# Side-chain changes in a nanobody modelled against an Aquimarina DUF1064 protein

Target, a DUF1064 domain-containing protein from Aquimarina: MREDFALHYADRRAKERGYDAYRIVYREFVIPAMGSLKFQAYNELWLVTHIDWGLMVKSDYGRYDHWYTKEIRENAHEHGDRIEIVNTRKYQRKIRFLQVILKTNTDDGSKT

Starting nanobody, numbered sequentially along the chain: QVQLVESGGGLVQTGGSLRLSCAASGRTSRIKRMGWFRQAPGKEREFVSSISWVSDGPFYANSVKGRFTISRDNAKNTVYLQMNSLKAEDTAVYYCAAQLRIDVFVNEAGDYDYWGQGTQVTVSS

The two are predicted to dock like this:
């Protein structure tokens, strides 16, 4: 079931974005108290699958304040390109992503 | 342990069609994706097409887009490759492959776990 959802999501979104191949990675990050983590995720899709209260996710795809939300609807929490995750709480917090790494059939340049 | 058996290869004239089949048997419940690869003499094995076991929407190499169609029949544990408008450069041994993991690329031969023995496709003028 978890893998079935991931395959369905990746197949659909890779095609919608015009990519020719993908691989799927499950990621979990621990964000330090009052800290943040930054990522560059070009040619990738990061779907939030779990987020602790008090985290904020910002990316080139949008800005989502997840401070009070524990459940994530598909595509509402999709991020990419430049991603920053900010912890506003005095305790460490966790976030999980379904990471889709995308490729084209041409030279290994970024899809724009 | 998964066994894959290809069928449907043969000799065909340029412009013709062939349909390949690949039947999977054994411990098939873990299969996530099935793919077709091909290898011409003196060349490396190359990706042709793949399809997931649970989702719609296949993937294709650029050289076969619009000419080849992959499909599946989950009840028969079988994947098909319909090859139309065949060209001399399509001549190769065609291999069926199964992928049991999702943390690997769908188009990389090294990321497929099980392989069939291959079926020859020869396109002549």
């Amino acid at each position: 079931m978890r893998e079935d959802f991931a395959l369905h999501y990746a197949d659909r979104r890779a095609k919608e974005r015009g990519y020719d191949a993908y691989r799927i990675v499950y990621r979990e990050f621990v964000i330090p108290a009052m800290g943040s983590l930054k990522f560059q995720a070009y040619n990738e899709l990061w779907l939030v699958t779990h987020i602790d209260w008090g985290l904020m996710v910002k990316s080139d795809y949008g800005r989502y304040d997840h401070w009070y939300t524990k459940e994530i609807r598909e595509n509402a929490h999709e991020h990419g390109d430049r991603i920053e995750i900010v912890n506003t709480r005095k305790y460490q917090r966790k976030i999980r992503f379904l990471q889709v790494i995308l490729k084209t059939n041409t030279d290994d340049g970024s899809k724009t | 342990q998964v066994q894959l058996v290809e069928s449907g290869g043969g000799l065909v004239q340029t412009g013709g069609s062939l349909r390949l089949s690949c039947a999977a048997s054994g411990r098939t419940s873990r299969i996530k994706r099935m793919g077709w690869f091909r290898q011409a003499p003196g060349k490396e094995r190359e990706f042709v097409s793949s399809i997931s076991w649970v989702s719609d929407g296949p993937f294709y190499a650029n050289s076969v887009k619009g000419r080849f169609t992959i499909s599946r029949d989950n009840a028969k544990n079988t994947v098909y490759l319909q090859m139309n408008s065949l060209k001399a450069e399509d001549t190769a041994v065609y291999y069926c492959a199964a992928q049991l993991r999702i943390d690997v690329f769908v188009n990389e031969a090294g990321d497929y776990d099980y392989w069939g023995q291959g079926t020859q496709v020869t396109v002549s003028s």

All structures and binding outcomes below were computed, and none was measured.

## Mutant 1

Two CDR3 changes were combined: valine 104 to tyrosine and asparagine 107 to threonine. Val104 had grazed target Tyr22 and Arg23, and Asn107 had rested against target Ala21. Against the starting design, the first parent, this mutant lost heavily on predicted affinity. No reliable pose emerged. Added bulk at 104 or branching at 107 may have disturbed the loop, but their effects could not be separated.

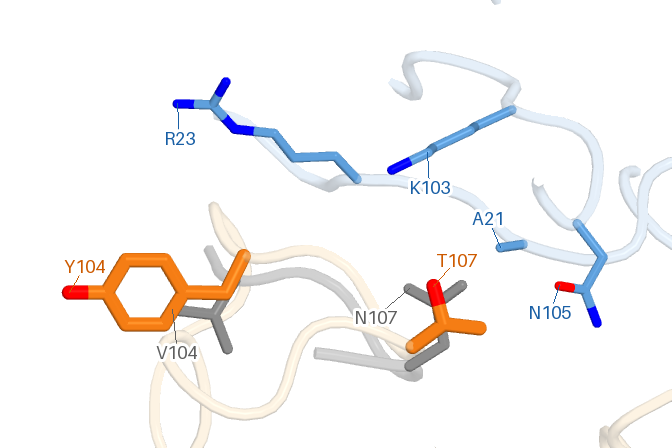
Valine 104 to tyrosine and asparagine 107 to threonine near target Ala21, Arg23 and Lys103, with old side chains gray, new ones orange and target residues blue. Dashes in these pictures mark polar contacts in a single prediction; the discussion ignores those that don't recur across predictions.

## Mutant 2

In CDR2, phenylalanine 59 was changed to arginine. The ring had lain against target Asp11, Ala14, Lys15, Asp20 and Tyr22. Predicted affinity moved sharply downward, and the complex could not be modelled with confidence. Despite the nearby aspartates, a flexible, charged chain probably could not replace the ring's broad nonpolar surface.

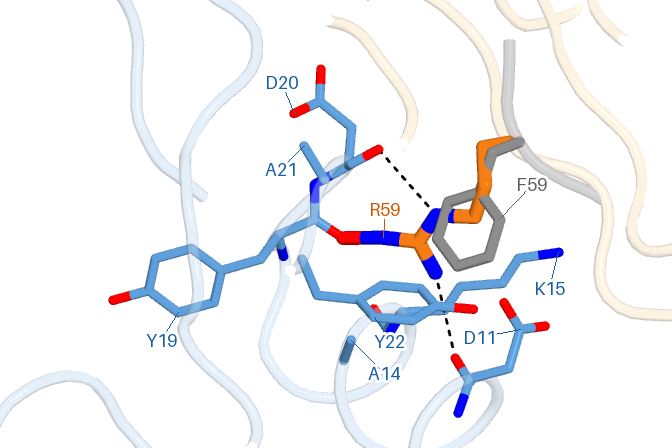
Phenylalanine 59 to arginine, with target Asp11, Ala14, Lys15, Asp20 and Tyr22.

## Mutant 3

Aspartate 103 in CDR3, which had a backbone hydrogen bond to target Arg23, was changed to tyrosine. With the parent as baseline, this greatly lowered predicted affinity, leaving no dependable pose. A backbone bond need not depend on the side chain, so that contact did not explain the loss.

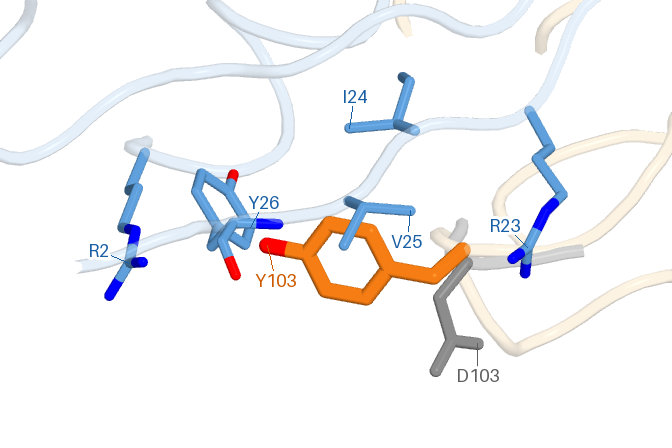
Aspartate 103 to tyrosine, overlaid on the parent's pose near target Arg23, Ile24 and Tyr26.

## Mutant 4

Valine 106 in CDR3 was changed to arginine. The valine had packed against target Ala21 and Tyr22 and shared a main-chain hydrogen bond with the latter. The change was predicted to be strongly affinity-reducing, and the binder's placement became uncertain. A long, charged side chain probably suited this nonpolar patch of strand poorly.

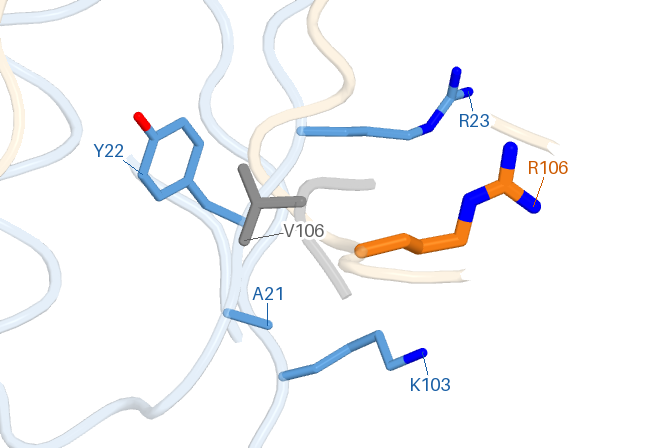
Valine 106 to arginine, overlaid on the parent's pose near target Ala21, Tyr22 and Arg23.

## Mutant 5

Binder aspartate 103, with its backbone bond to target Arg23, was changed to valine. The mutant fell far behind the parent on predicted affinity and had no credible pose. Since both large and small replacements fared badly, the carboxylate may have supported the loop's shape or complemented the target's arginine.

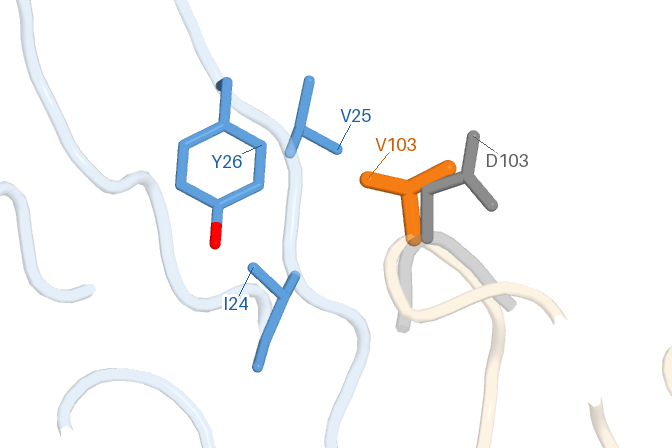
Aspartate 103 to valine, with target Ile24, Val25 and Tyr26.

## Mutant 6

Binder valine 106, which lay against target Ala21 and Tyr22, was changed to isoleucine. Predicted affinity moved upward, and this mutant became the parent. Ile106 kept the same packing partners and the main-chain bond to Tyr22. Its extra carbon probably filled the patch more fully while preserving the β-branching that favors strand pairing.

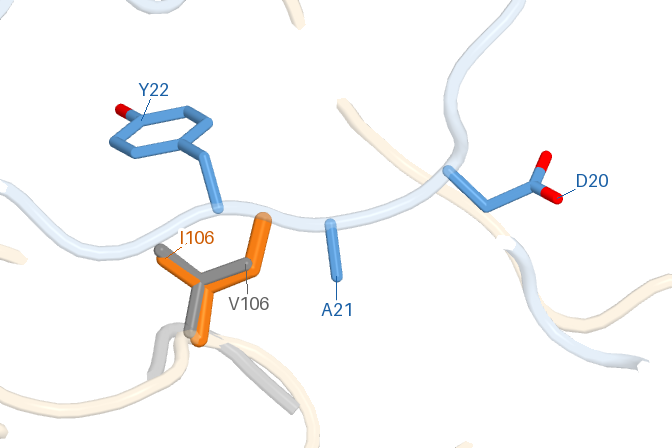
Valine 106 to isoleucine, with target Asp20, Ala21 and Tyr22.

## Mutant 7

Valine 54 in CDR2 was changed to threonine. In the new parent it had touched Asp4 and Leu7 of the target helix, with a backbone hydrogen bond to target His8. The change lowered predicted affinity greatly, and no trustworthy pose remained. Threonine is nearly valine's shape, which suggested that a hydroxyl was unwelcome beside the leucine.

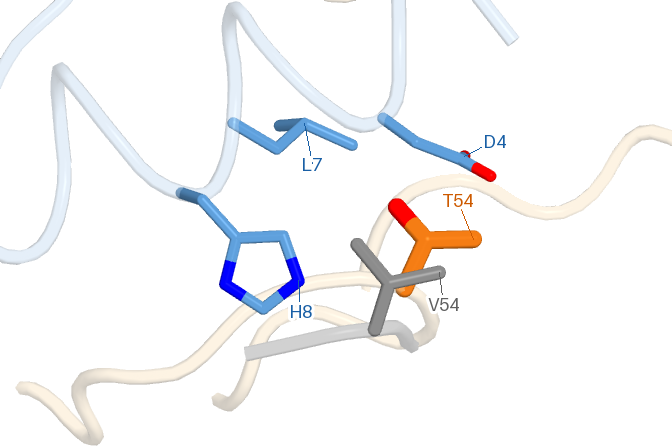
Valine 54 to threonine, overlaid on the parent's pose near target Asp4, Leu7 and His8.

## Mutant 8

Binder valine 54, seated against target Asp4 and Leu7, was next changed to glutamine. This was strongly affinity-reducing in the model, which found no convincing pose. The longer, polar side chain probably covered the leucine poorly.

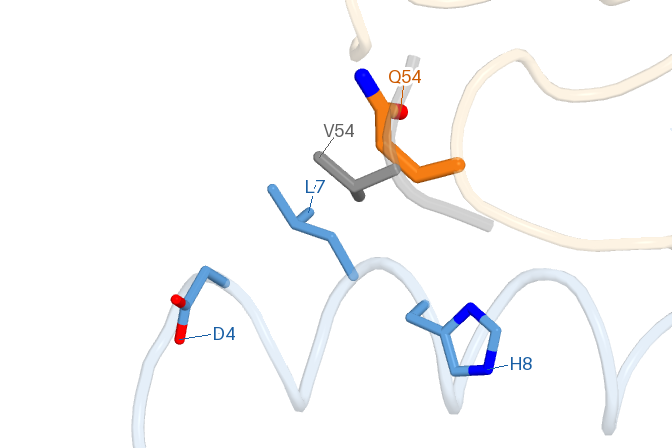
Valine 54 to glutamine, with target Asp4, Leu7 and His8.

## Mutant 9

Isoleucine 102 in CDR3 was changed to threonine. It had bridged helix and strand, touching target Glu3, Leu7, Ile24 and Tyr26 and making a main-chain hydrogen bond with Ile24. Against the parent, the mutant lost by a wide margin on predicted affinity and could not be placed reliably. Threonine was likely too small and polar for this largely hydrophobic site.

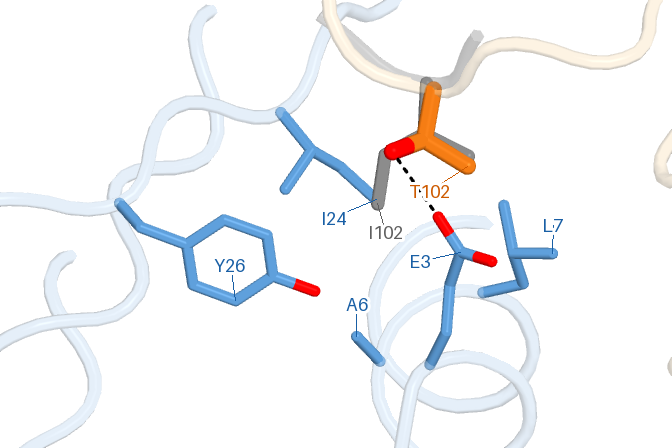
Isoleucine 102 to threonine, with target Glu3, Leu7, Ile24 and Tyr26.

## Mutant 10

Binder valine 54, in contact with target Asp4, Leu7 and His8, was changed to isoleucine. Predicted affinity moved downward, though less than with the polar replacements. Ile54 retained the packing and the backbone bond, so the contacts offered no explanation. The site may have had little room for another carbon.

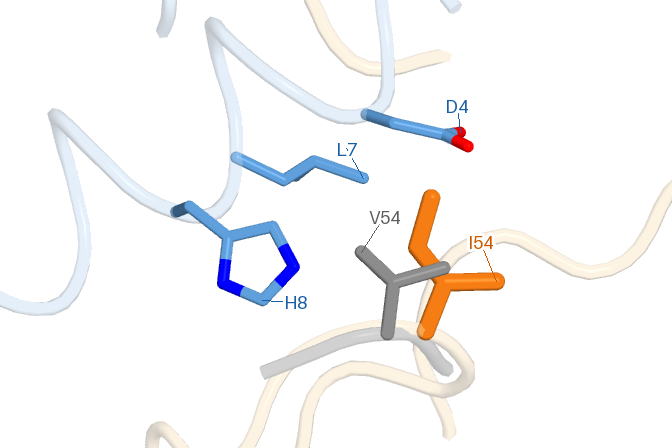
Valine 54 to isoleucine, with target Asp4, Leu7 and His8.

## Mutant 11

Serine 52 to glutamine in CDR2 was paired with glutamate 108 to aspartate in CDR3. Ser52 had hydrogen-bonded to target Asp11, and Glu108 had formed a salt bridge with target Lys103. Together the changes greatly lowered predicted affinity from the parent's baseline, leaving the pose unresolved. Glutamine may have been too long or aspartate too short; neither was tested alone.

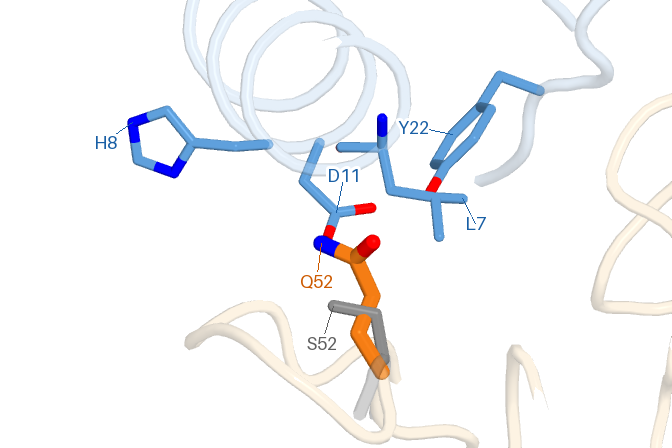
Serine 52 to glutamine, with target Leu7, His8, Asp11 and Tyr22.

## Mutant 12

Binder valine 104 was changed to alanine, and asparagine 107 to valine. Val104 had only brushed target Tyr22 and Arg23, while Asn107 in this parent touched target Ala21 and hydrogen-bonded to target Lys103. The pair was predicted to be strongly affinity-reducing and yielded no reliable complex. Valine could not make the amide's hydrogen bond, although the smaller residue at 104 may also have mattered.

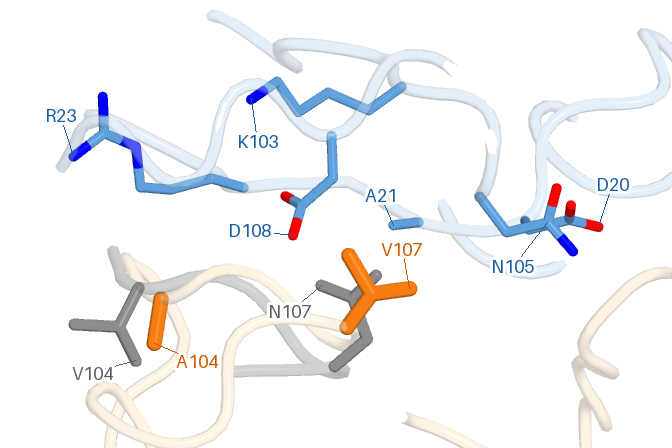
Valine 104 to alanine and asparagine 107 to valine, near target Ala21, Arg23 and Lys103.

## Mutant 13

Binder valine 54, which covered target Asp4 and Leu7, was changed to asparagine. The mutant trailed the parent badly on predicted affinity, with no settled pose. As with threonine and glutamine, polarity at a nonpolar contact was the likely cause.

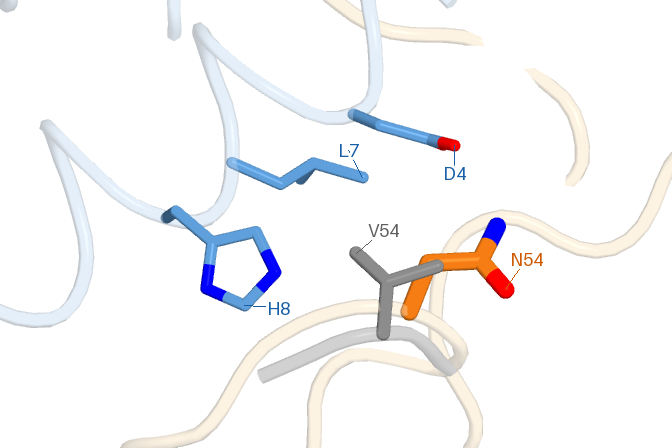
Valine 54 to asparagine, overlaid on the parent's pose near target Asp4, Leu7 and His8.

## Mutant 14

Proline 58 in CDR2, whose backbone hydrogen-bonded to target Lys15, was changed to alanine. Predicted affinity moved downward. Ala58 kept that bond, but binder Val54 lost its backbone bond to target His8, and binder Ser55 no longer packed against target Asp11. Proline's rigid ring had probably helped hold the loop against the helix.

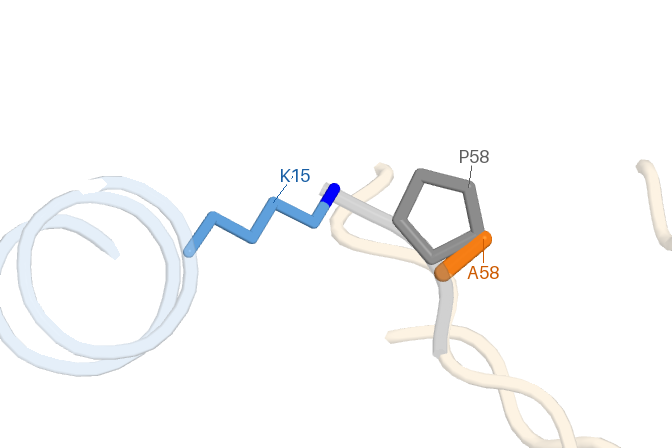
Proline 58 to alanine, with target Lys15.

## Mutant 15

Phenylalanine 105 in CDR3 was changed to isoleucine. Its ring had rested on target Tyr22, Arg23, Ile101 and Lys103. Relative to the parent, the change lowered predicted affinity steeply and gave no dependable pose. Hydrophobicity alone appeared insufficient, perhaps because spanning these long side chains required a flat aromatic face.

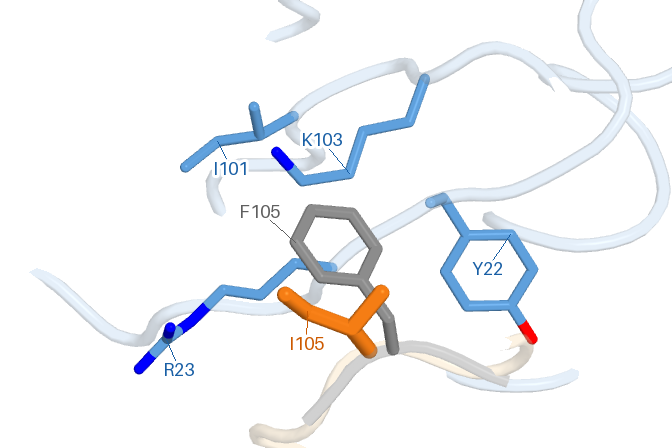
Phenylalanine 105 to isoleucine, with target Tyr22, Arg23, Ile101 and Lys103.

## Mutant 16

Binder isoleucine 102 was changed to methionine, and asparagine 107 to aspartate. Ile102 had contacted target Glu3, Leu7, Ile24 and Tyr26, and Asn107 had contacted target Ala21 and Lys103. The combination was strongly affinity-reducing in the model, and the binding position was uncertain. Flexible methionine may have fitted less snugly, or the new charge may have been poorly accommodated; the two were not separated.

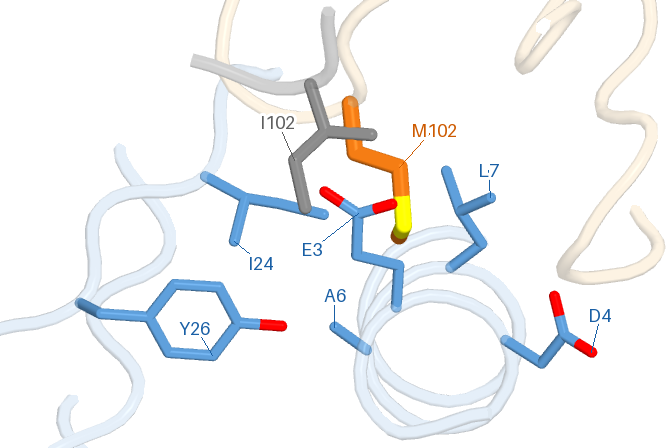
Isoleucine 102 to methionine, overlaid on the parent's pose near target Glu3, Leu7, Ile24 and Tyr26.

## Mutant 17

Glycine 57 to isoleucine in CDR2 was combined with phenylalanine 105 to tryptophan in CDR3. Gly57 had scarcely reached target Asp11 and Lys15, while Phe105 had covered target Tyr22, Arg23, Ile101 and Lys103. Against the parent, this mutant won on predicted affinity, and both changes were kept.

Ile57 packed against target Asp11, Arg12 and Lys15, and Trp105 retained the phenylalanine's partners. Binder Lys32 gained a salt bridge to target Asp4. Meanwhile, binder Phe59 lost contact with target Lys15, and the backbone bonds from binder Val54 to target His8 and binder Ile102 to target Ile24 disappeared. Added nonpolar surface probably outweighed these losses, but neither change could be credited alone.

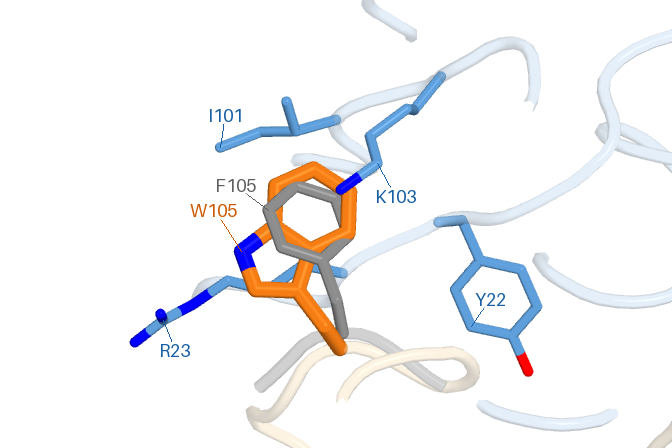
Phenylalanine 105 to tryptophan, with target Tyr22, Arg23, Ile101 and Lys103.

## Final design and target preferences

Mutant 17 was the best design, carrying glycine 57 to isoleucine, phenylalanine 105 to tryptophan and valine 106 to isoleucine. Its predicted binding was far better than that of the starting nanobody, and its interface was modelled with moderate confidence.

Final sequence: QVQLVESGGGLVQTGGSLRLSCAASGRTSRIKRMGWFRQAPGKEREFVSSISWVSDIPFYANSVKGRFTISRDNAKNTVYLQMNSLKAEDTAVYYCAAQLRIDVWINEAGDYDYWGQGTQVTVSS

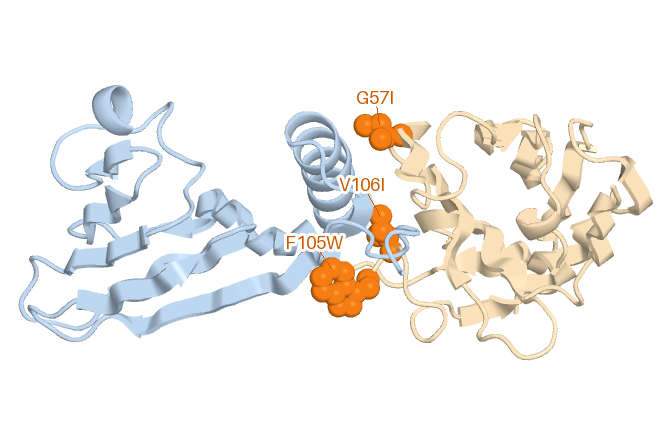
The whole final complex, with the target pale blue, the binder pale orange and side chains differing from the start as orange spheres.

Along the target helix, the predictions favored compact, nonpolar binder Val54 against Leu7, rigid Pro58, and aromatic Phe59 reaching across to target Tyr22. Along the strands, they favored branched, hydrophobic binder Ile102 and Ile106 and an aromatic ring at 105. Trp105 and helix-facing Ile57 were supported only as a pair.

Polar contacts accompanied this packing: binder Lys32 with target Glu3 and Asp4, binder Arg33, Ser52 and Ser55 with target Asp11, binder Lys65 with target Asp20, and binder Glu108 with target Lys103. None of these binder residues was varied alone.

The predictions favored keeping binder Asp103 and, more tentatively, Val104 and Asn107. They argued against extra bulk at binder position 54, a non-aromatic residue at 105 and, most consistently, polar or charged replacements at 54, 59, 102 and 106.